# Shaping a minibinder for a Giardia HMG box protein

The target is an HMG box domain-containing protein from Giardia intestinalis, and the sequence may represent just one domain of it.

Target sequence: MTRQKDLKSKPVKPLTAFFIYFKEQSVGMTEKSTIEKGRILGQKWKELSDKERQHYYDIYEKNMKAYSTDIANWYHAHPEDKIADEEKAMNAKHKNKAKQNIAREKEVAMFFAIGHMRKHAMLTGDTLEYNEKLAKILKSRFYMLSDADKHVWEKFWHKMDPTKQEEIISLYKSWKGIKSSTK

The site is mostly helical, with an adjoining loop. It mixes aromatic side chains and glycines with many positively charged residues. The binder is a helical miniprotein of 91 residues.

Starting design: SSREAIKEAFRRLLQDDSEEAEELLDMFVDALEEGDEEFAENVLEELVEQGYINPDDPLIREVLFDIPDPEVARRAYNVFRRVRERLRRRR

The two are predicted to dock like this:
């Protein structure tokens, strides 16, 4: 049985191969900003041979194997930390699911607002123009809908032809001064 | 400035506000503005491996949507996609 290492502090996750290189090379660059270092060392990393880069991947692999052993030993000696980290991970999963639902709702709220503005312009014969105040009111109205009504709009949006979705997204970006990236 | 607006958009993805996380974010935004996607990938990989960014964060799409520079947004989309692919191949 391998003797367990006596750890004085919680192990820290090792740097990736590139950042092992970066930290090593930064020692002689104390006068340069982080941005300057990044531009220089990012380019130099690309210029390394495969063998030279493999040196850093080998270091990373060794460090990760040591970390895997050390963190297991730490959790064995500190079961409270293991429980806390597991709870943190579970809470992060719940938080991400809630964020996903919020992000989906925001997109549908945009669609709802644009759809009503287009319908109003059609019925009145007016030119469709962005009205930020009206858009905010219409988005607010979407959030006040029942869950069932929100779901109807969500299904309509997600079943819509992708080309029409892109048109609506592009229109919204144009109104917000965000140039379209979907060309 | 446009750089500050871009940085503020990406800051919404940070899981904490440590000095290391802010420094890595600064390098990430610079790499995207310079068009150095390979360097941006290396920086993002560190942000992910250290736990500063969740690569599956549902806010990523909204953040990319809010970026005012469409070329930076496109580069970021590609960089996030490639890093997710790289990490999934390792797991």
């Amino acid at each position: 049985m391998t003797r367990q290492k006596d750890l004085k502090s919680k192990p820290v996750k090792p740097l990736t191969a590139f950042f092992i290189y970066f930290k090593e090379q930064s020692v002689g660059m104390t006068e340069k900003s982080t941005i300057e270092k990044g531009r220089i060392l990012g380019q130099k990393w690309k210029e390394l041979s495969d063998k030279e880069r493999q040196h850093y991947y080998d270091i990373y692999e060794k460090n990760m194997k040591a970390y895997s052993t050390d963190i297991a030993n730490w959790y064995h000696a500190h079961p409270e930390d293991k429980i806390a980290d597991e709870e943190k991970a579970m809470n992060a999963k719940h938080k991400n699911k809630a964020k996903q639902n919020i992000a989906r709702e925001k997109e549908v709220a945009m669609f709802f607002a644009i759809g009503h503005m287009r319908k109003h312009a059609m019925l009145t014969g007016d030119t469709l123009e962005y009205n930020e105040k009206l858009a905010k009111i219409l988005k607010s109205r979407f959030y006040m809908l029942s869950d069932a009504d929100k779901h109807v709009w969500e299904k309509f949006w997600h079943k819509m032809d992708p080309t029409k979705q892109e048109e609506i997204i592009s229109l919204y970006k144009s109104w917000k001064g965000i140039k379209s990236s979907t060309k | 400035s446009s750089r500050e607006a871009i940085k503020e958009a990406f800051r919404r993805l940070l899981q904490d506000d440590s000095e290391e996380a802010e420094e890595l974010l600064d390098m990430f935004v610079d790499a995207l503005e310079e068009g150095d996607e390979e360097f941006a990938e290396n920086v993002l990989e560190e942000l992910v491996e250290q736990g500063y960014i969740n690569p599956d964060d549902p806010l990523i799409r909204e953040v990319l949507f809010d970026i005012p520079d469409p070329e930076v947004a496109r580069r970021a989309y590609n960089v996030f996609r490639r890093v997710r692919e790289r990490l999934r191949r390792r797991r």

Every structure and binding outcome here is computed, and none comes from measurement. Each step alters the current lead, the best design so far, and is compared with it.

## 1. Positions 23, 30 and 45

The binder takes serine in place of Glu23, proline in place of Asp30 and alanine in place of Glu45. Glu23 rests on the target's Thr34, Asp30 meets its Ile35 and forms a salt bridge with its Arg39, and Glu45 grazes its Thr16.

The trio is predicted to diminish binding sharply, with no reliable pose. Proline removes a charge and may distort helix 2, though its share of the loss is unknown.

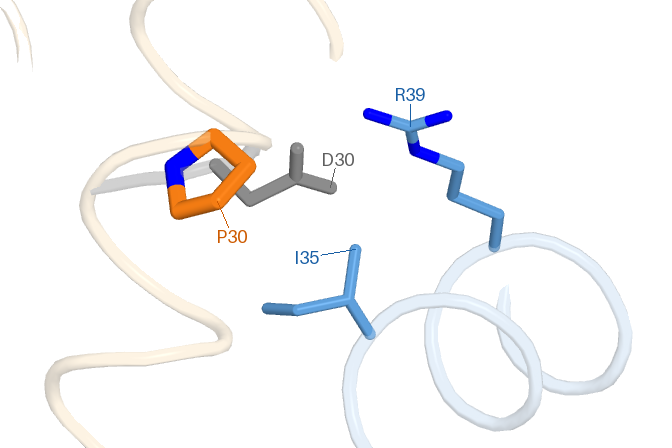
Proline in place of Asp30, overlaid on the earlier pose near target Ile35 and Arg39, with the old side chain gray, the new one orange and target residues blue. Dashes in these pictures mark polar contacts in a single prediction; the description keeps to bonds found in a majority of the models.

## 2. Positions 57, 74 and 90

This step puts asparagine in place of Asp57, tyrosine in place of Arg74 and lysine in place of Arg90. Asp57 pairs with the target's Lys99, Arg74 has no lasting contact, and Arg90 brushes the target's Tyr57.

The variant comes out far behind in the prediction. Its placement is uncertain, and the old contacts do not reveal which change is responsible.

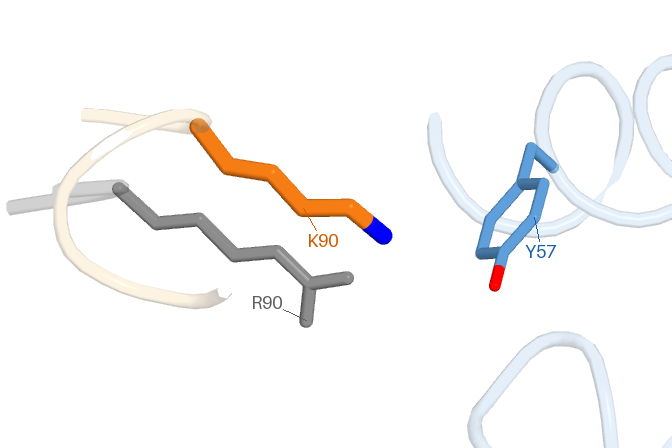
Lysine in place of Arg90, with target Tyr57.

## 3. Position 61

The change is aspartate in place of Arg61, which reaches from helix 4 to form a salt bridge with the target's Glu107.

Reversing this charge is predicted to diminish binding. Asp61 pairs instead with the target's Lys173, and the binder's Phe65 gains contact with target Lys176. The new partners apparently fail to compensate for the old one.

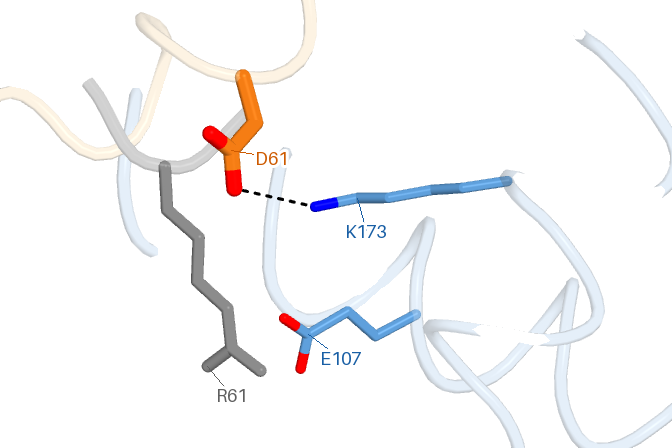
Aspartate in place of Arg61, with target Glu107 and Lys173.

## 4. Positions 38, 43 and 62

Here the binder has arginine in place of Glu38, phenylalanine in place of Val43 and lysine in place of Glu62. The original residues lie against the target's Lys46, Phe19 and Lys106 respectively, with Glu62 forming a salt bridge.

Together they are predicted to diminish binding greatly, and no dependable pose emerges. The new positive charges may be repelled by the lysines, and phenylalanine may crowd a space that valine fits.

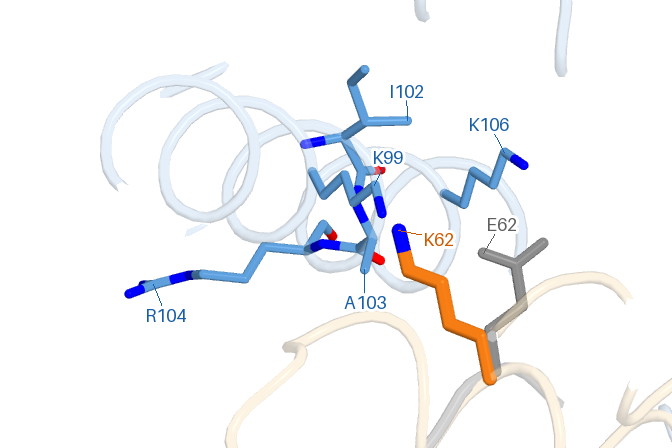
Lysine in place of Glu62, overlaid on the earlier pose near target Lys99, Ala103 and Lys106.

## 5. Positions 3, 36 and 70

The changes are phenylalanine in place of Arg3, glutamate in place of Asp36 and phenylalanine in place of Pro70. Arg3 sits near the like charge of the target's Arg39, the loop residue Asp36 pairs with its Lys46, and Pro70 has no steady partner.

In the prediction, this design falls far behind. The pose shifts: Phe3 has no stable contact, Glu36 lies against target Arg39, and Phe70 meets target Lys173. The salt bridge to Lys46 disappears, as do those from the binder's Asp30 and Glu34 to Arg39, probably outweighing any relief of repulsion.

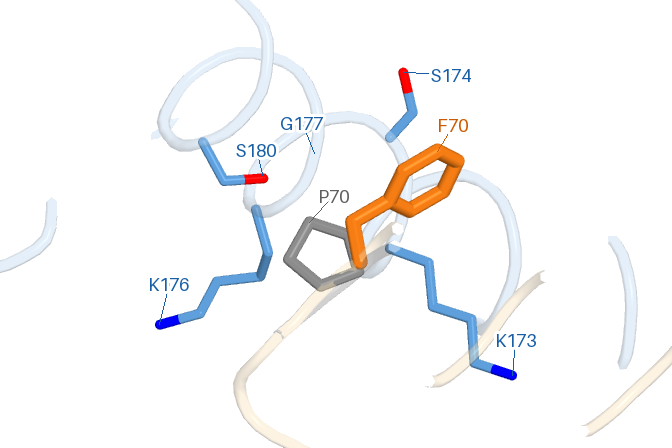
Phenylalanine in place of Pro70 near target Lys173, Lys176 and Gly177, with the old binder overlaid on the new pose.

## 6. Position 70

This step places lysine in place of Pro70, a helix 5 residue without sustained target contact.

The change is predicted to boost binding, and the variant becomes the current lead. Lys70 only skims the target's Lys179 and Ser181, which hardly explains the gain. The effect may lie in the local conformation of the binder.

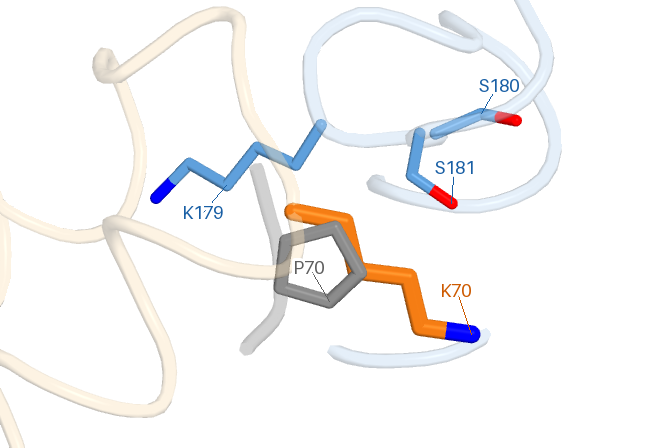
Lysine in place of Pro70, with target Lys179, Ser180 and Ser181.

## 7. Positions 38, 61 and 71

The binder receives aspartate in place of Glu38, leucine in place of Arg61 and valine in place of Glu71. Glu38 leans on the target's Lys46, Arg61 pairs with its Glu107, and Glu71 grazes its Lys179 and Ser181.

The combination comes out far behind in the prediction. Asp38 gains a salt bridge to Lys46, but neither Leu61 nor Val71 holds a contact. The binder shifts, gaining packing on target Ile35 while its Asp30 loses the bridge to target Arg39. One new charge pair seems unable to offset the wider rearrangement.

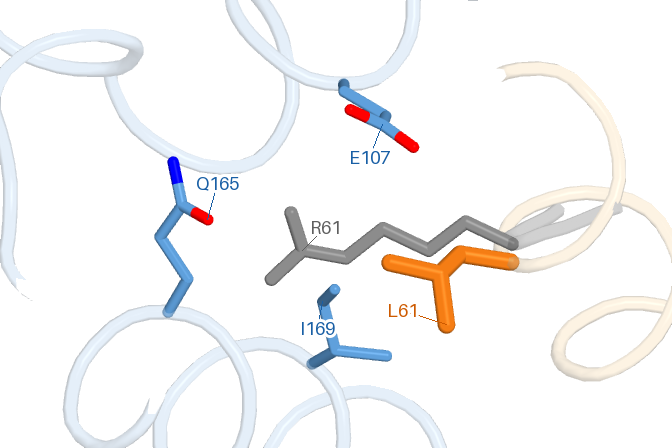
Leucine in place of Arg61, with target Glu107, Gln165 and Ile169.

## 8. Positions 42 and 65

This variant carries aspartate in place of Asn42 and tyrosine in place of Phe65. Asn42 rests on the target's Phe18, and Phe65 on its Ile169, Tyr172 and Lys173.

The pair is predicted to diminish binding severely, leaving the pose unresolved. Both changes add polarity against largely nonpolar surfaces, so either could carry a cost for shedding water.

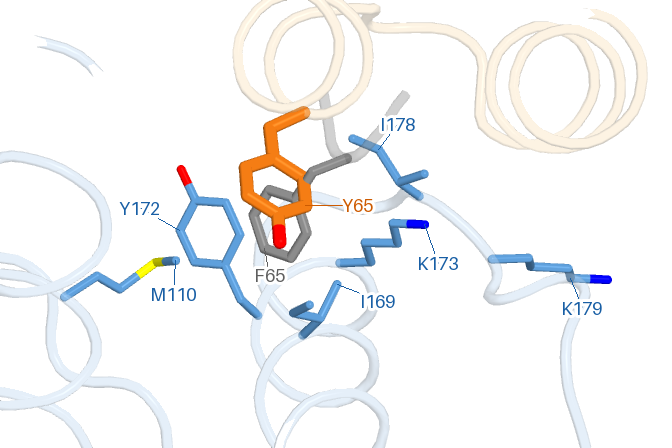
Tyrosine in place of Phe65, with target Ile169, Tyr172 and Lys173.

## 9. Position 46

The change is glutamine in place of Glu46. From helix 3, this glutamate lies against the target's Leu15 and Phe19 and hydrogen bonds to both the backbone and side chain of its Thr16.

The variant comes out far behind in the prediction and has no trustworthy pose. Glutamine keeps the size but loses the charge and exchanges an acceptor oxygen for a donor group. The carboxylate itself therefore seems important.

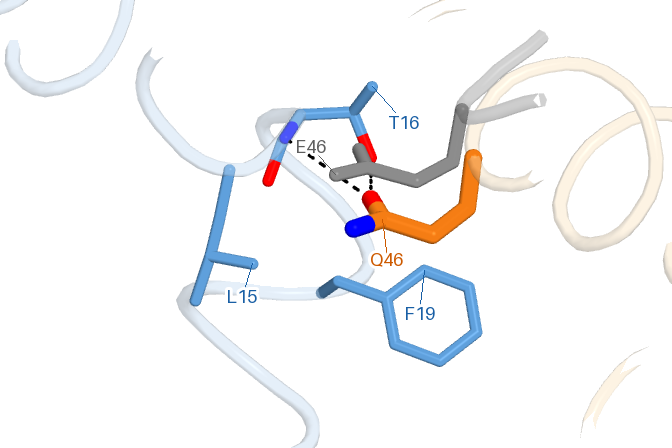
Glutamine in place of Glu46, with target Leu15, Thr16 and Phe19.

## 10. Position 42

Next comes tryptophan in place of Asn42, the helix 3 residue beside the target's Phe18.

This is predicted to diminish binding steeply, and the binder cannot be placed with confidence. Although an aromatic neighbour might seem to suit Phe18, the large indole probably lacks room.

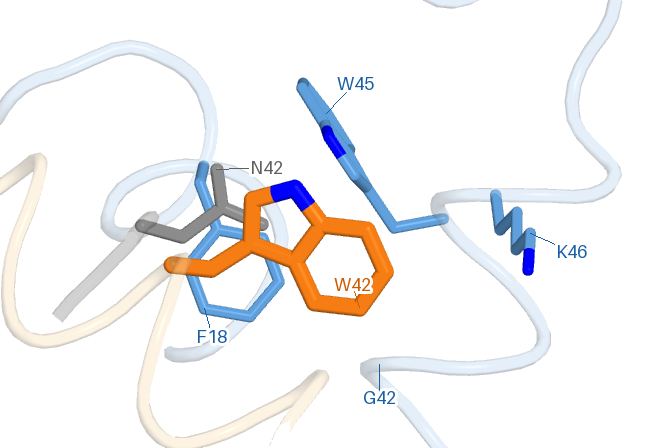
Tryptophan in place of Asn42, with target Phe18, Gly42, Trp45 and Lys46.

## 11. Positions 46 and 61

The step combines proline in place of Glu46 with phenylalanine in place of Arg61. The old residues bond with the target's Thr16 and Glu107 respectively.

The prediction puts the variant far behind, without a credible pose. Proline cannot reproduce the glutamate's hydrogen bonds and may bend helix 3. That fits step 9, although the change at position 61 may also contribute.

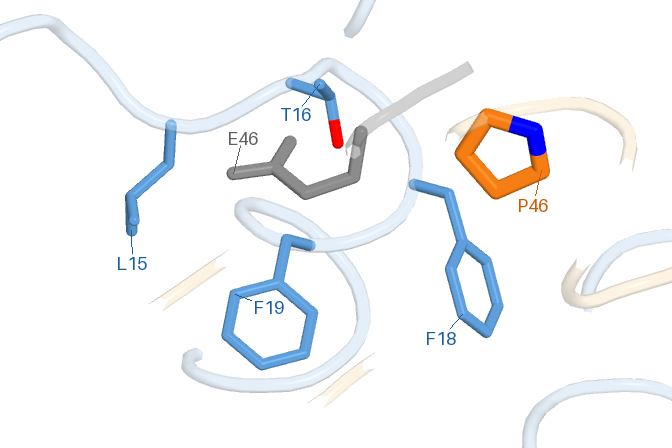
Proline in place of Glu46, with target Leu15, Thr16, Phe18 and Phe19.

## 12. Positions 49, 59 and 64

The binder takes alanine in place of Glu49, serine in place of Leu59 and isoleucine in place of Leu64. Glu49 touches the target's Thr16 and makes a backbone hydrogen bond to its Lys13. Leu59 lies on target Lys99, while Leu64 has no regular partner.

This set comes out ahead in the prediction and becomes the current lead. Ala49 only brushes target Lys13, Thr16 and Tyr60, Ser59 scarcely reaches Lys99, and Ile64 remains unengaged. The binder's Phe65 also loses target Tyr172. These lighter contacts do not explain the gain, and no change can be credited alone.

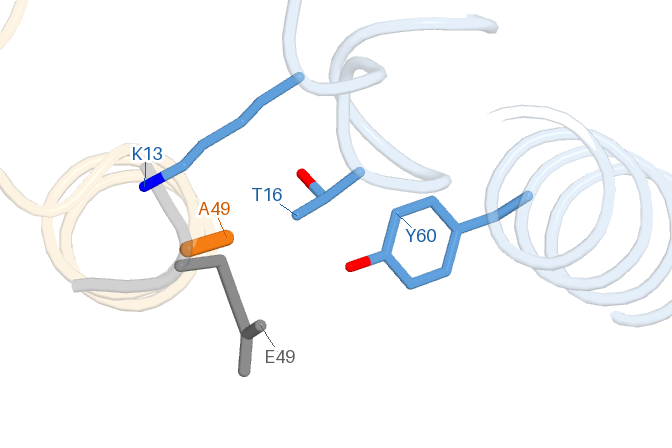
Alanine in place of Glu49, with target Lys13, Thr16 and Tyr60.

## 13. Position 58

The change is lysine in place of Pro58, which sits early in helix 4 against the target's Gln100.

It is predicted to diminish binding. Lys58 keeps that contact, but the binder's Asp30 and Asp36 lose their salt bridges to target Arg39 and Lys46. Proline's rigidity may help position the binder, or added positive charge may suit this lysine-rich region poorly.

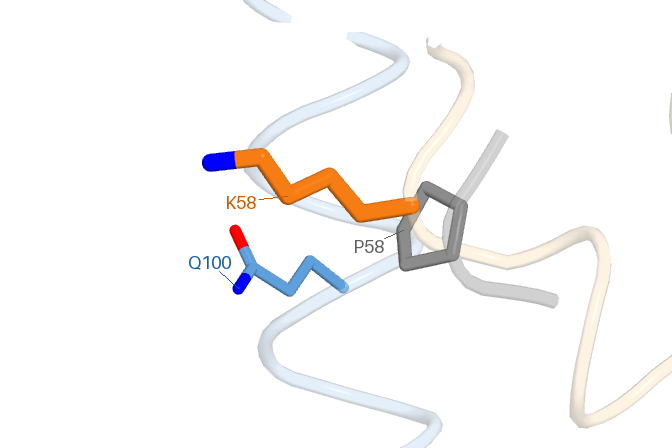
Lysine in place of Pro58, with target Gln100.

## 14. Position 39

Here the binder has tryptophan in place of Phe39, whose ring extends from helix 3 onto the target's Phe18, Gly38 and Gly42.

The variant comes out behind in the prediction. Trp39 keeps those contacts, reaches target Arg39 and hydrogen bonds to the backbone of Gly38. However, the binder's Asp30 loses its bridge to Arg39, suggesting that the extra bulk disturbs a neighbouring interaction.

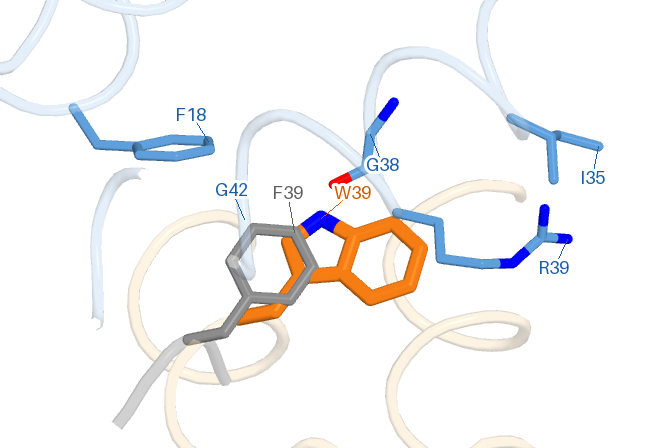
Tryptophan in place of Phe39, with target Phe18, Gly38, Arg39 and Gly42.

## 15. Position 12

This step tries glutamine in place of Arg12, a helix 1 residue with no persistent target contact in the current lead.

Predicted binding is essentially unchanged, and the change is not kept. Gln12 also finds no partner, so this charge seems to matter little.

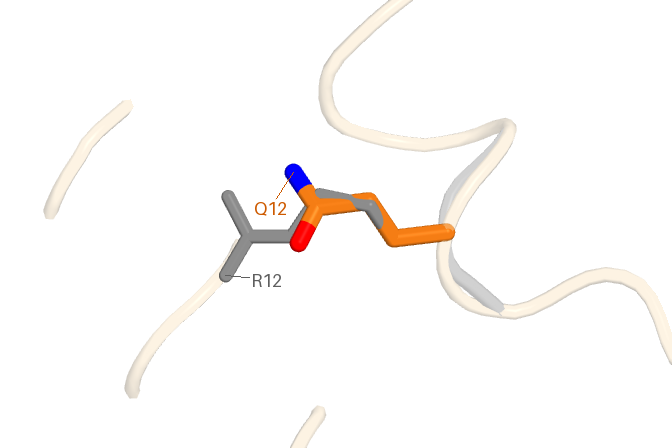
Glutamine in place of Arg12, with the old binder overlaid on the new pose and no target residue near enough to draw.

## 16. Positions 24, 46 and 61

The changes are methionine in place of Leu24, arginine in place of Glu46 and tyrosine in place of Arg61. Leu24 and Glu46 both touch the target's Phe19, and Glu46 bonds to its Thr16. Arg61 by now has no steady contact.

Together they are predicted to diminish binding drastically, with no settled pose. Loss of the carboxylate at position 46 is again a plausible cause, though it is not isolated here.

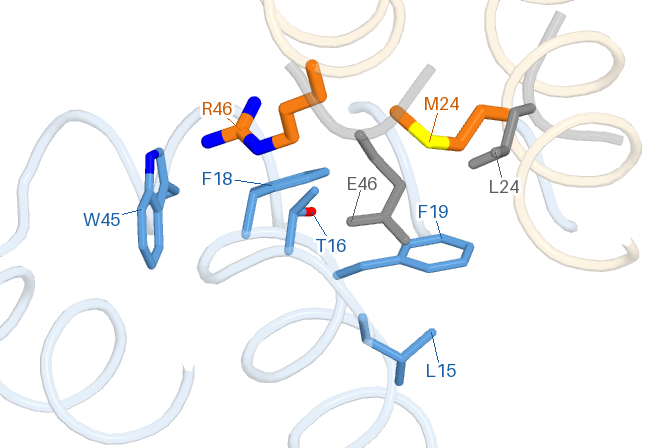
Arginine in place of Glu46 and methionine in place of Leu24, with target Leu15, Thr16, Phe18, Phe19 and Trp45.

## 17. Positions 39 and 66

The binder receives leucine in place of Phe39 and glutamate in place of Asp66. Phe39 covers the target's Phe18, Gly38 and Gly42, whereas Asp66 has no lasting partner.

The pair is predicted to boost binding and is carried into the current lead. Leu39 retains only Phe18, while the binder's Met27 now reaches target Gly38. A smaller side chain may let the helices settle closer, consistent with step 14. Glu66 makes no steady contact but could contribute by stabilizing helix 4.

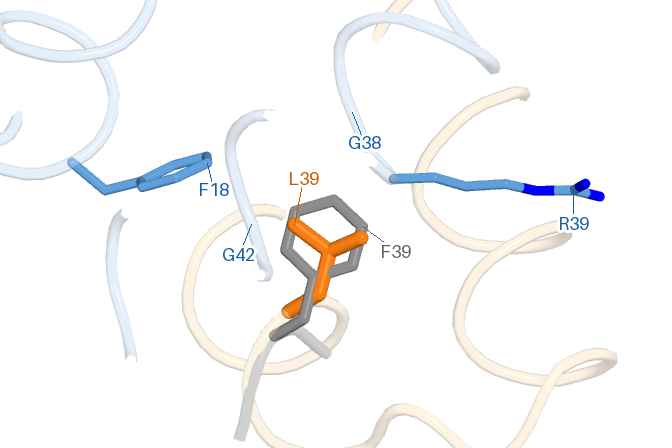
Leucine in place of Phe39, with target Phe18, Gly38, Arg39 and Gly42.

## 18. Position 57

The change is alanine in place of Asp57, the loop residue that forms a salt bridge with the target's Lys99.

The variant comes out about level in the prediction and is not adopted. Ala57 has no stable contact, and the pose shifts. The binder's Glu62 loses its bridge to target Lys106, while its Arg3 moves away from target Arg39. Reduced repulsion may offset the lost attractions.

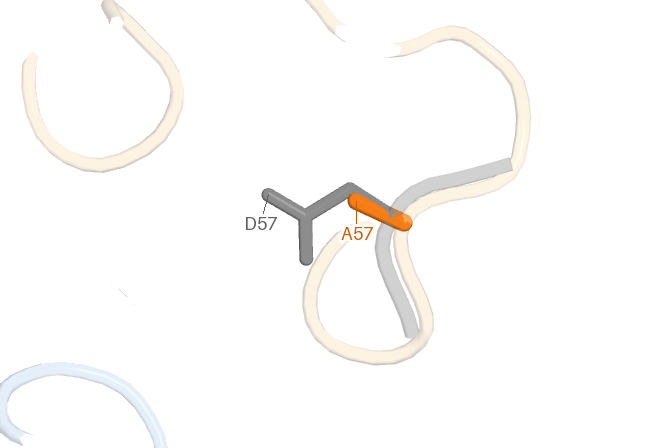
Alanine in place of Asp57, with the old binder overlaid on the new pose and no target residue near enough to draw.

## What this target wants from a binder

The best design is the lead from step 17, which comes out far ahead of the start in the prediction and has a confidently modelled interface. It carries Leu39, Ala49, Ser59, Ile64, Glu66 and Lys70.

Final design: SSREAIKEAFRRLLQDDSEEAEELLDMFVDALEEGDEELAENVLEELVAQGYINPDDPSIREVIFEIPDKEVARRAYNVFRRVRERLRRRR

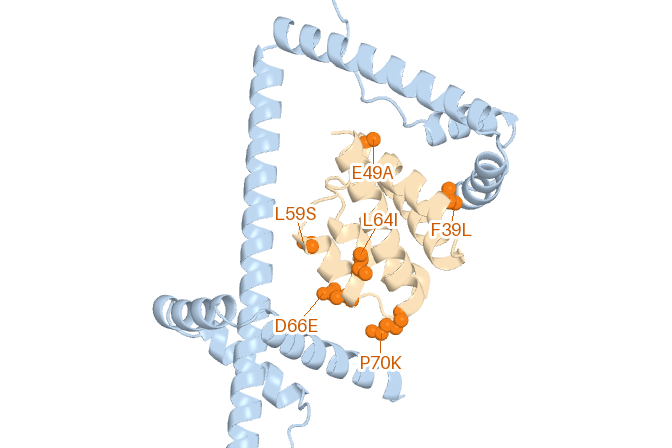
The whole final complex, with the target pale blue, the binder pale orange and side chains that differ from the start as orange spheres.

The predictions favor moderately sized side chains from helices 2 and 3 over the target's aromatic patch. The binder's Leu24, Met27 and Val43 cover target Phe19, while its Leu39 and Asn42 meet Phe18. Glutamate at binder position 46 is the clearest specific preference, bonding to target Thr16 beside the hydrogen bonds from the binder's Gln50 to the backbone of target Lys13 and Pro14.

Around this centre, the predictions favor acidic partners for the target's positive charges: binder Asp30 and Glu34 for Arg39, and Asp36 for Lys46. The bridges from binder Asp57 and Glu62 to target Lys99 and Lys106 look more dispensable. Proline is preferred to lysine at binder position 58, and lysine to proline at 70.

The predictions weigh against tryptophan at binder positions 39 and 42, aspartate at 61, and any tested replacement of Glu46. Extra contacts appear to be worth little when they displace the charge pairs around the aromatic patch.